Researcher: What is the target, and where does the binder sit?

Modeller: It is AseR, a helix-turn-helix transcriptional repressor from Bacillota. The binder, a nanobody, is modelled against helices and a neighboring strand and loops, where hydrophobic side chains lie among charged ones.

Researcher: The target sequence is: MNRLTNLFKILSDETRLRILVLLFQERCCVCELCGVLNVSQPKISKGLSKLKDLGIVADERKEKFVYYSLKSEDRALLGIIKNIVENIDAYPQLAEDRKNLSDKEKFSSQCCPSY

The starting nanobody is: EVQLLESGGGEVQPGGSLRLSCAASGFIFILFSMSWYRQAPGKQREWVSTINHLDNIGYAESVKGRFTISRDNAKNTLYLQMSSLRAEDTAVYYCAARHGGYNLRKLTNEKIYDYWGQGTLVTVKP

Here is the predicted structure of the unmutated complex.
């Protein structure tokens, strides 16, 4: 079985899907992802680790924070996520996540420095 | 290496038109929100227009109806079509890029942009 089937297996996990939809919209540190998604840090970190191992996300140090962003050049993946975001109001959980994303800075003060 | 290279600036008479281009490389263009800023001599840099990675568009009030922003994701190029130019449009125009950015209102803050071009001069004769 091929790249396309593996792509859907990646997207079938709720936490990974919500992380990808958020990171398509905005780069985030771990604490922002935890707060916006209302998901425990171990679960977020596990999802990010999997996505990073697959080359789909990357982390970057900016001053004292570590931010995650999408890095994949896979057109199928990016097209699927873009379509979901463009129709986000059809998906109540994802629409709530975007609403919480607007105030993500209230969670970022709790992120540890990148050391 | 990220590069943003603006072109298309020059001198124009009042009421004239120019098209600016910004060629981008070194990042995944479709994931980035793109903006135009401008800086007139002796003034602070000001936001002109944004097209985010979801193709939502915003304009500063001073340019609405006269400027049109667009992007070509196949060519990794940002454009600004300027028409009905006035003397107050004289400035160095800068291309700026940042990853993500669904919220257009936050994209007017120049401090969130990761990459900047060197600028292209637009002069509208008095």
């Amino acid at each position: 079985m091929n790249r396309l089937t593996n792509l859907f297996k990646i997207l079938s996990d709720e936490t990974r899907l919500r992380i990808l939809v958020l990171l398509f919209q905005e780069r985030c540190c771990v604490c922002e992802l935890c707060g916006v998604l209302n998901v425990s840090q171990p679960k977020i970190s596990k999802g990010l680790s999997k996505l990073k191992d697959l080359g789909i996300v990357a982390d970057e140090r900016k001053e004292k924070f570590v931010y995650y962003s999408l890095k994949s050049e896979d057109r199928a993946l990016l097209g699927i996520i873009k379509n979901i975001v463009e129709n986000i109001d059809a998906y109540p959980q994802l629409a709530e996540d975007r609403k919480n994303l607007s105030d993500k800075e209230k969670f970022s003060s709790q992120c540890c420095p990148s050391y | 290496e990220v590069q943003l290279l603006e072109s298309g600036g020059g001198e124009v008479q009042p009421g004239g038109s120019l098209r600016l281009s910004c060629a981008a490389s070194g990042f995944i263009f479709i994931l980035f929100s793109m903006s135009w800023y401008r800086q007139a001599p002796g003034k602070q840099r000001e936001w002109v227009s944004t097209i985010n990675h979801l193709d939502n568009i915003g304009y500063a009030e001073s340019v609405k109806g006269r400027f049109t922003i667009s992007r070509d994701n196949a060519k990794n190029t940002l454009y600004l079509q300027m028409s009905s130019l006035r003397a107050e449009d004289t400035a160095v125009y800068y291309c700026a890029a940042r990853h993500g950015g669904y919220n257009l209102r936050k994209l007017t803050n120049e401090k969130i942009y990761d990459y900047w071009g060197q600028g292209t001069l637009v002069t509208v004769k008095p």

Modeller: Numbering runs sequentially along each chain, without an antibody scheme. All structures and binding effects here are predictions, so experiments might show something different. Each candidate makes swaps in the parent, the best nanobody so far, and is compared with it.

Researcher: What does L31D+D114S do?

Modeller: It is strongly disfavored by the calculation, and no reliable binding arrangement emerges. In the parent, L31 in CDR1 rests against target F24 and L70, while D114 in CDR3 forms salt bridges with target R27 and K62. Putting charge into a hydrophobic patch and removing those bridges could both contribute.

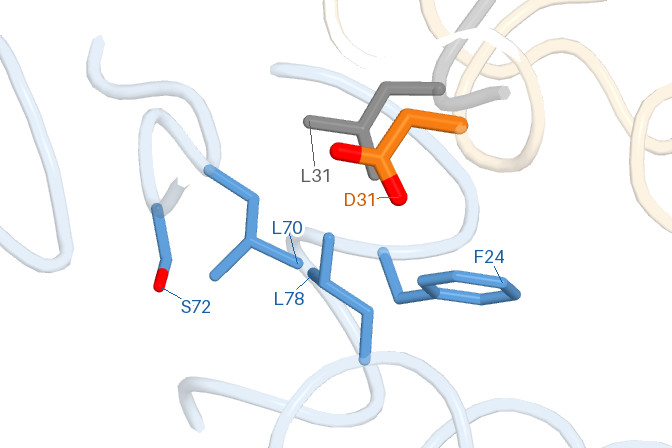
L31D is shown near target F24 and L70, with the old side chain gray, the new one orange and target residues blue. Here and below, any dashes link polar atoms that lie close in one sampled model; a bond that most other predictions lack is treated as absent in the text.

Researcher: How about L54V+H99L+G100R?

Modeller: This is predicted to destabilize the complex greatly, leaving its arrangement uncertain. The parent's L54 in CDR2 touches target F24 and V85, and its H99 meets target S69. Binder G100 lies close to target F24, Q25 and E26, where arginine may not fit, though no swap is isolated.

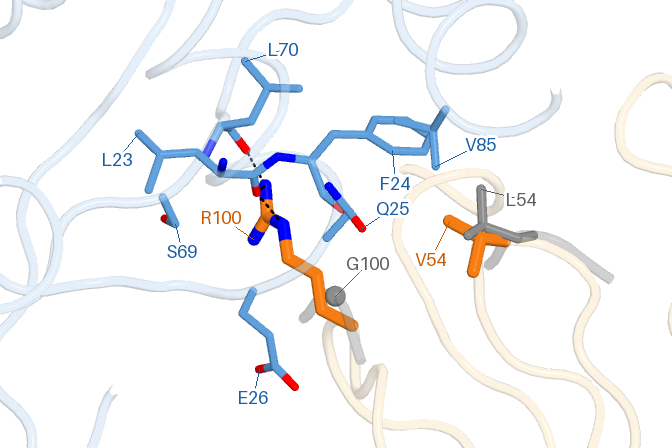
G100R and L54V are shown with target F24, Q25, E26 and V85.

Researcher: And H99N+I112Y?

Modeller: The calculation favors it, and it becomes the parent. Where histidine leaned on target S69, asparagine only grazes target L23, E26, S69 and L70. Binder I112 brushed target R27, while the tyrosine has no steady partner. These contacts do not explain the gain.

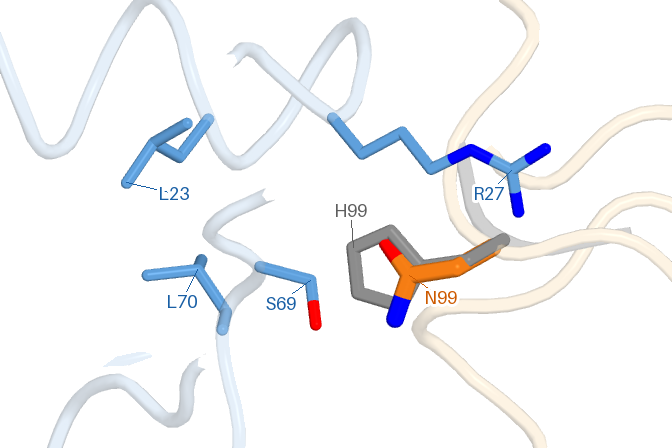
H99N is shown beside target L23, S69 and L70.

Researcher: What happens with I28N+L31I?

Modeller: Predicted stability is about unchanged, so the parent stays. Binder position 28 trades contact with target K71 for a hydrogen bond to the target's S72 backbone, and I31 covers target F24, L70 and L78 as leucine did. Binder N99 gains a hydrogen bond to the target's L70 backbone while G101 loses one to target E26, so the changes may cancel.

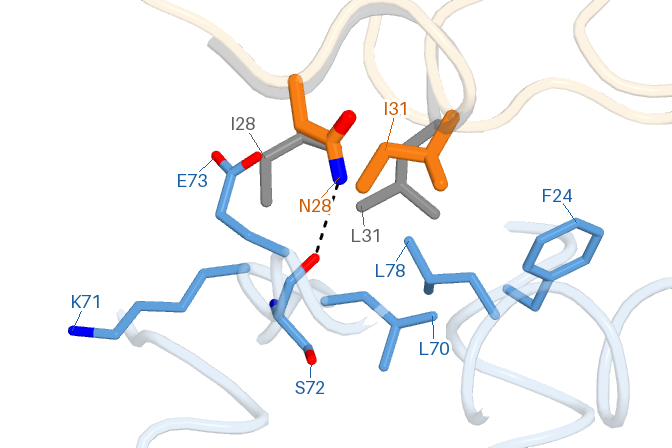
L31I and I28N appear with target F24, L70, S72 and E73.

Researcher: What about N99Q+G101Y?

Modeller: It is disfavored by the calculation. Binder Q99 makes only light contact. Y101 keeps the backbone hydrogen bond with target Q25, but lies against target E26 instead of bonding to it. Neighboring binder Y102 loses its hold on target Q25 and L101, suggesting that bulk in place of glycine displaces the loop.

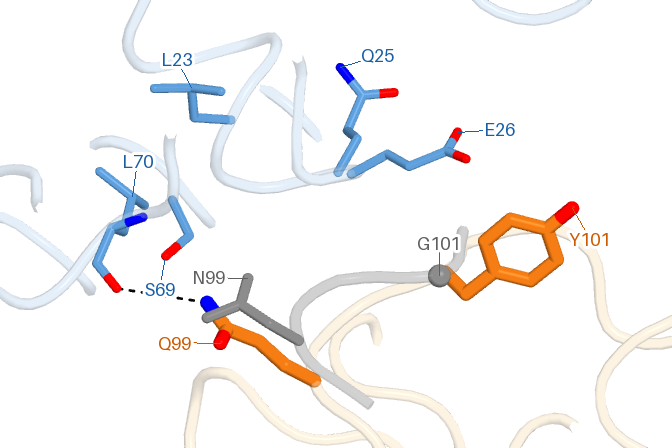
G101Y and N99Q appear with target Q25, E26, S69 and L70.

Researcher: How does H53S+Y102Q fare?

Modeller: The calculation strongly disfavors it and finds no dependable placement. The parent's H53 hydrogen-bonds to the target's F24 backbone and touches target F24 and Q25, while its Y102 lies against target Q25, R98 and L101. Replacing both rings probably removes too much contact surface.

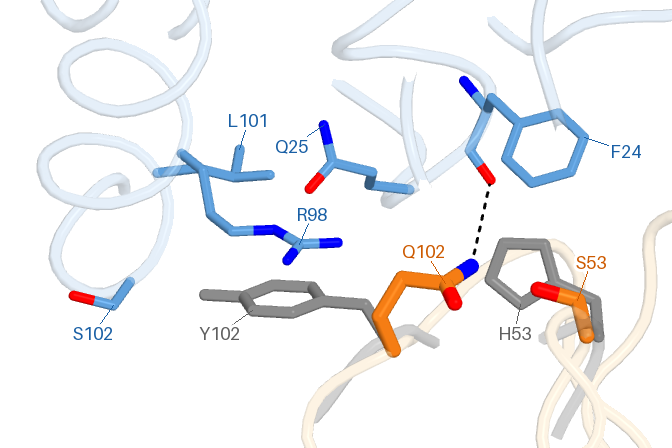
Y102Q and H53S are drawn with target F24, Q25, R98 and L101.

Researcher: And G100H+Y115K?

Modeller: The pair is predicted to destabilize the complex. Binder H100 makes much more contact than glycine, including a hydrogen bond to the target's L23 backbone, while position 115 has no steady contact either way. However, binder G101 loses its bond to target E26, and Y102 leaves target R98. The new contacts may come at their neighbors' expense.

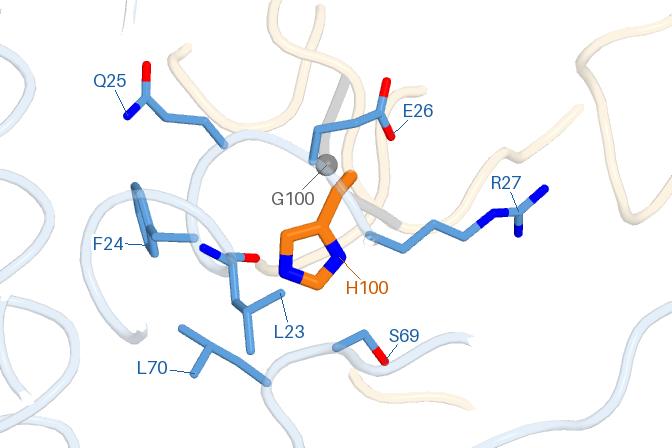
G100H is shown among target L23, F24, Q25, E26 and L70.

Researcher: What comes of I30E+N99Q?

Modeller: The calculation has no clear preference, and the parent is kept. Binder position 30 exchanges hydrophobic contact with target L78 for a salt bridge with target R75, and Q99 hydrogen-bonds to the target's L70 backbone. The cost of stripping water from polar groups may offset these bonds.

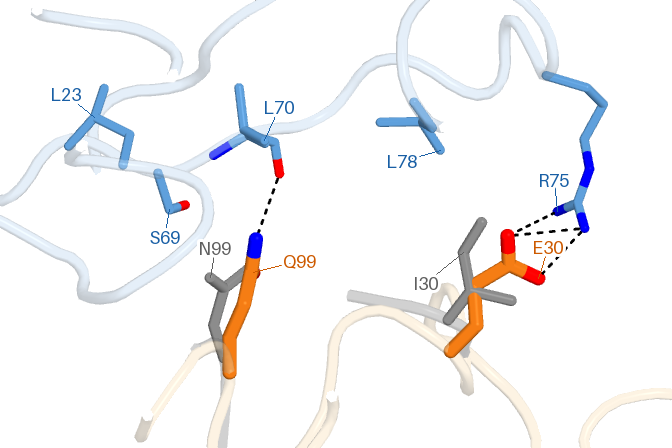
N99Q and I30E are drawn with target L70, R75 and L78.

Researcher: What about H53S+K106H?

Modeller: This candidate is disfavored by the calculation. Serine loses histidine's hydrogen bond to the target's F24 backbone and only skims the surface. Binder position 106 loses its salt bridge with target E105, and Y102 its backbone bond with target Q25. Either swap could be responsible.

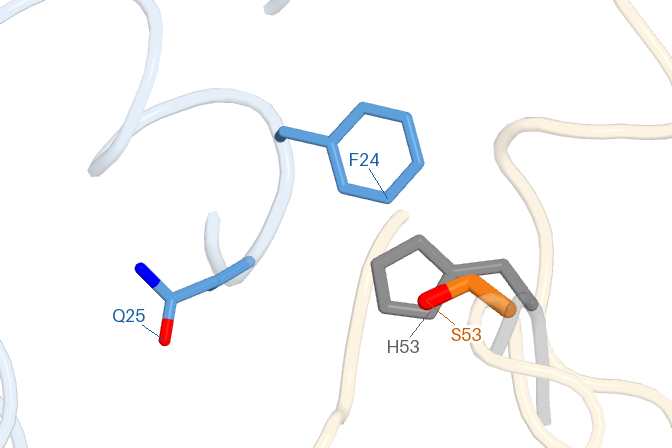
H53S is shown beside target F24 and Q25.

Researcher: And R98W+Y102A in the binder?

Modeller: Together they are predicted to destabilize the complex. Tryptophan touches target E26 but cannot keep arginine's salt bridge to it. Alanine preserves the backbone bond with target Q25 but falls short of target R98 and L101. A new bridge from binder K106 to target E26 apparently does not compensate.

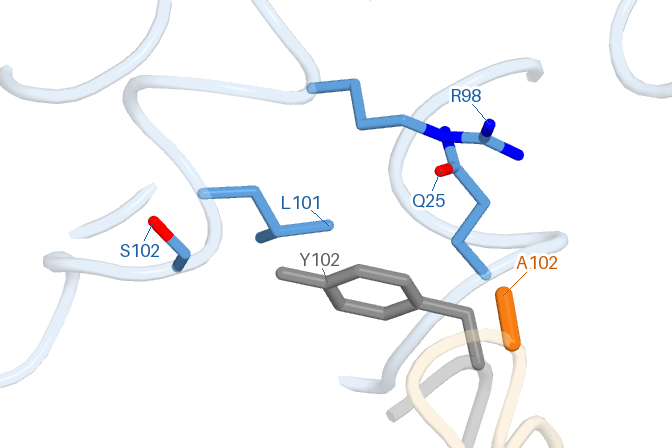
Y102A appears with target Q25, R98, L101 and S102.

Researcher: How does L54F+D55I+Y102F compare?

Modeller: The calculation disfavors it. Both phenylalanines keep their predecessors' packing partners. However, binder position 55 loses its salt bridge with target K82, and position 102 loses hydrogen bonds to the backbone of target Q25 and S102. These polar losses may explain the result.

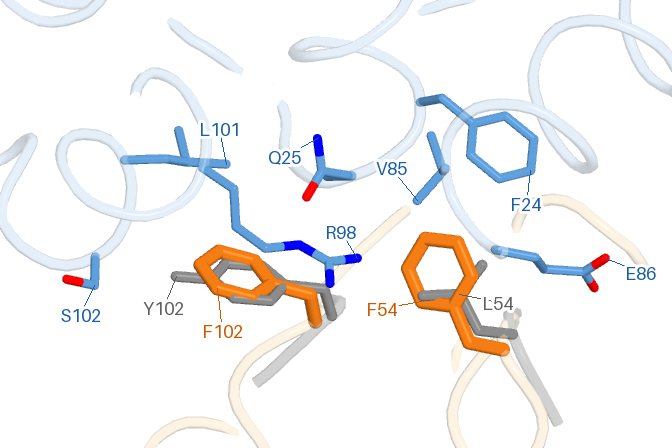
Y102F and L54F appear with target F24, Q25, V85 and S102.

Researcher: What does I28N+L31I+H53N do?

Modeller: It is predicted to stabilize the complex greatly, and becomes the parent. Binder N28 moves to target L78, and I31 meets target L70, K71 and L78. N53 keeps the hydrogen bond to the target's F24 backbone but gives up target Q25, while binder I30 gains contact with target K82. Since I28N+L31I alone is neutral, H53N appears decisive in this combination, perhaps because a smaller side chain lets the loops settle while preserving that bond.

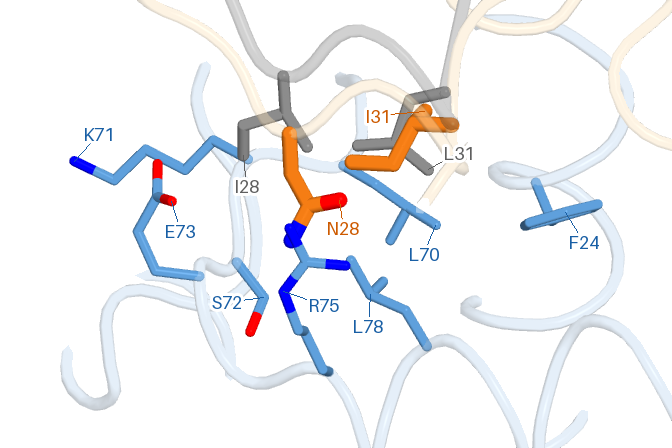
L31I and I28N are shown with target L70, K71, E73 and L78.

Researcher: How about N28T+D55N?

Modeller: This is favored by the calculation and carried forward as the parent. Threonine leaves target L78 and hydrogen-bonds to the target's S72 backbone. Binder D55 bridged to target K82 but also sat near the negative target E86, and neutral asparagine gives up both attraction and repulsion. That relief or threonine's bond may supply the gain.

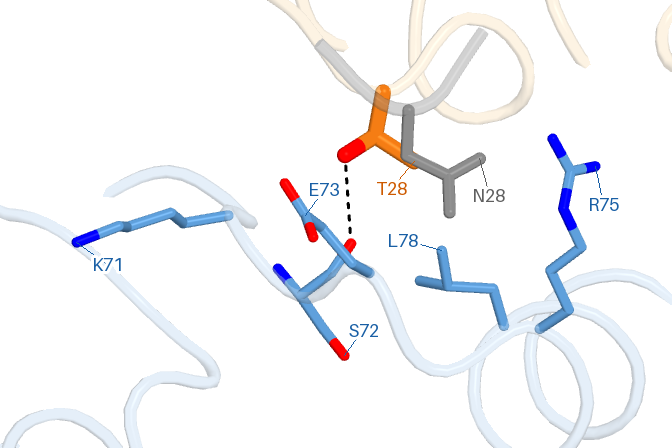
N28T is drawn near target S72 and L78.

Researcher: What happens with binder R98D+K106H?

Modeller: A large destabilization of the complex is predicted. Aspartate turns repulsion from target R27 into a salt bridge, but sacrifices the bridge to target E26. Histidine hydrogen-bonds to target E26 in place of lysine's bridge to target E105, and binder Y112 loses its own bond to target E26. The two acids seem better served by positive partners.

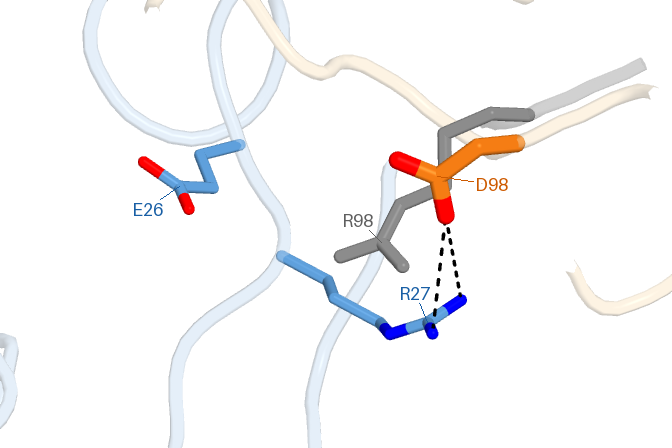
Binder R98D is shown beside target E26 and R27.

Researcher: And L54V+G100S?

Modeller: It is about neutral in the calculation, so the parent stands. Valine keeps target V85 and exchanges target F24 for E86. Serine adds hydrogen bonds to the backbone of target L23 and F24, possibly balancing the lost hydrophobic contact.

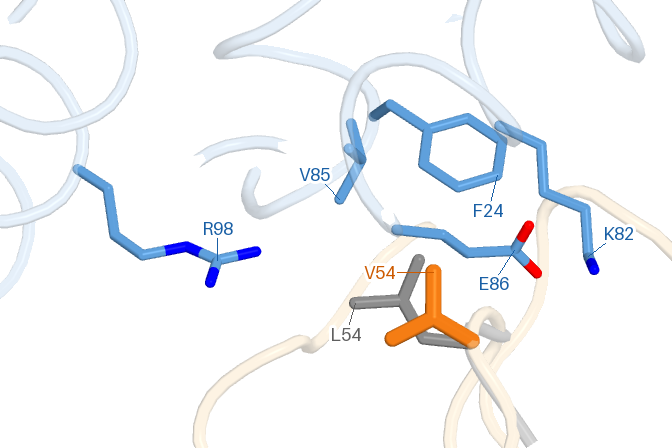
L54V appears with target F24, V85 and E86.

Researcher: What about T28Y+N53M+D114Q?

Modeller: The calculation strongly disfavors it. Tyrosine lies against target R75 and L78, and methionine against target F24 and Q25, but the hydrogen bonds to the target's S72 and F24 backbone disappear. Glutamine also loses the salt bridge to target R27. Added bulk seems a poor substitute, though the three effects cannot be separated.

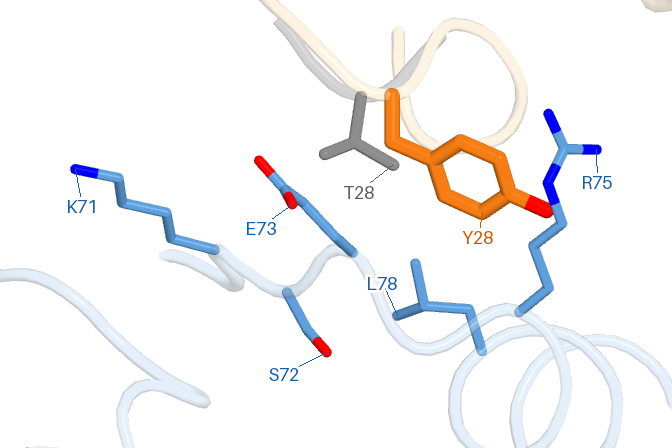
T28Y is drawn with target S72, R75 and L78.

Researcher: Which design is best overall?

Modeller: The one carrying I28T+L31I+H53N+D55N+H99N+I112Y, which the calculation strongly favors over the start, with a confidently predicted interface. Its sequence is: EVQLLESGGGEVQPGGSLRLSCAASGFTFIIFSMSWYRQAPGKQREWVSTINNLNNIGYAESVKGRFTISRDNAKNTLYLQMSSLRAEDTAVYYCAARNGGYNLRKLTNEKYYDYWGQGTLVTVKP

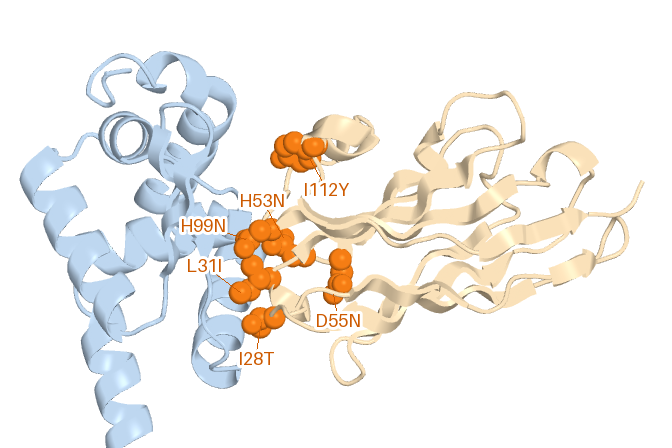
The final complex is shown with the target pale blue, the binder pale orange and side chains that differ from the start as orange spheres.

Researcher: So what does this target want from a binder?

Modeller: The predictions favor aliphatic side chains at binder positions 31 and 54, against the target's F24, L70, L78 and V85. They also favor compact polar residues that reach target backbone: most clearly N53 at target F24, with T28 at target S72 and N99 at target L70. In CDR3, the favored design holds target Q25 through the backbone of G101 and Y102, whose ring reaches target L101. Binder R98, K106 and D114 supply charges opposite target E26, E105 and R27 respectively, while binder position 55 can be neutral.

The calculation disfavors candidates with charge at binder position 31, bulk at 100 or 101, serine or methionine at 53, a replacement for Y102, or loss of those three charge pairs. Since these swaps come in combinations, their individual costs remain inferences.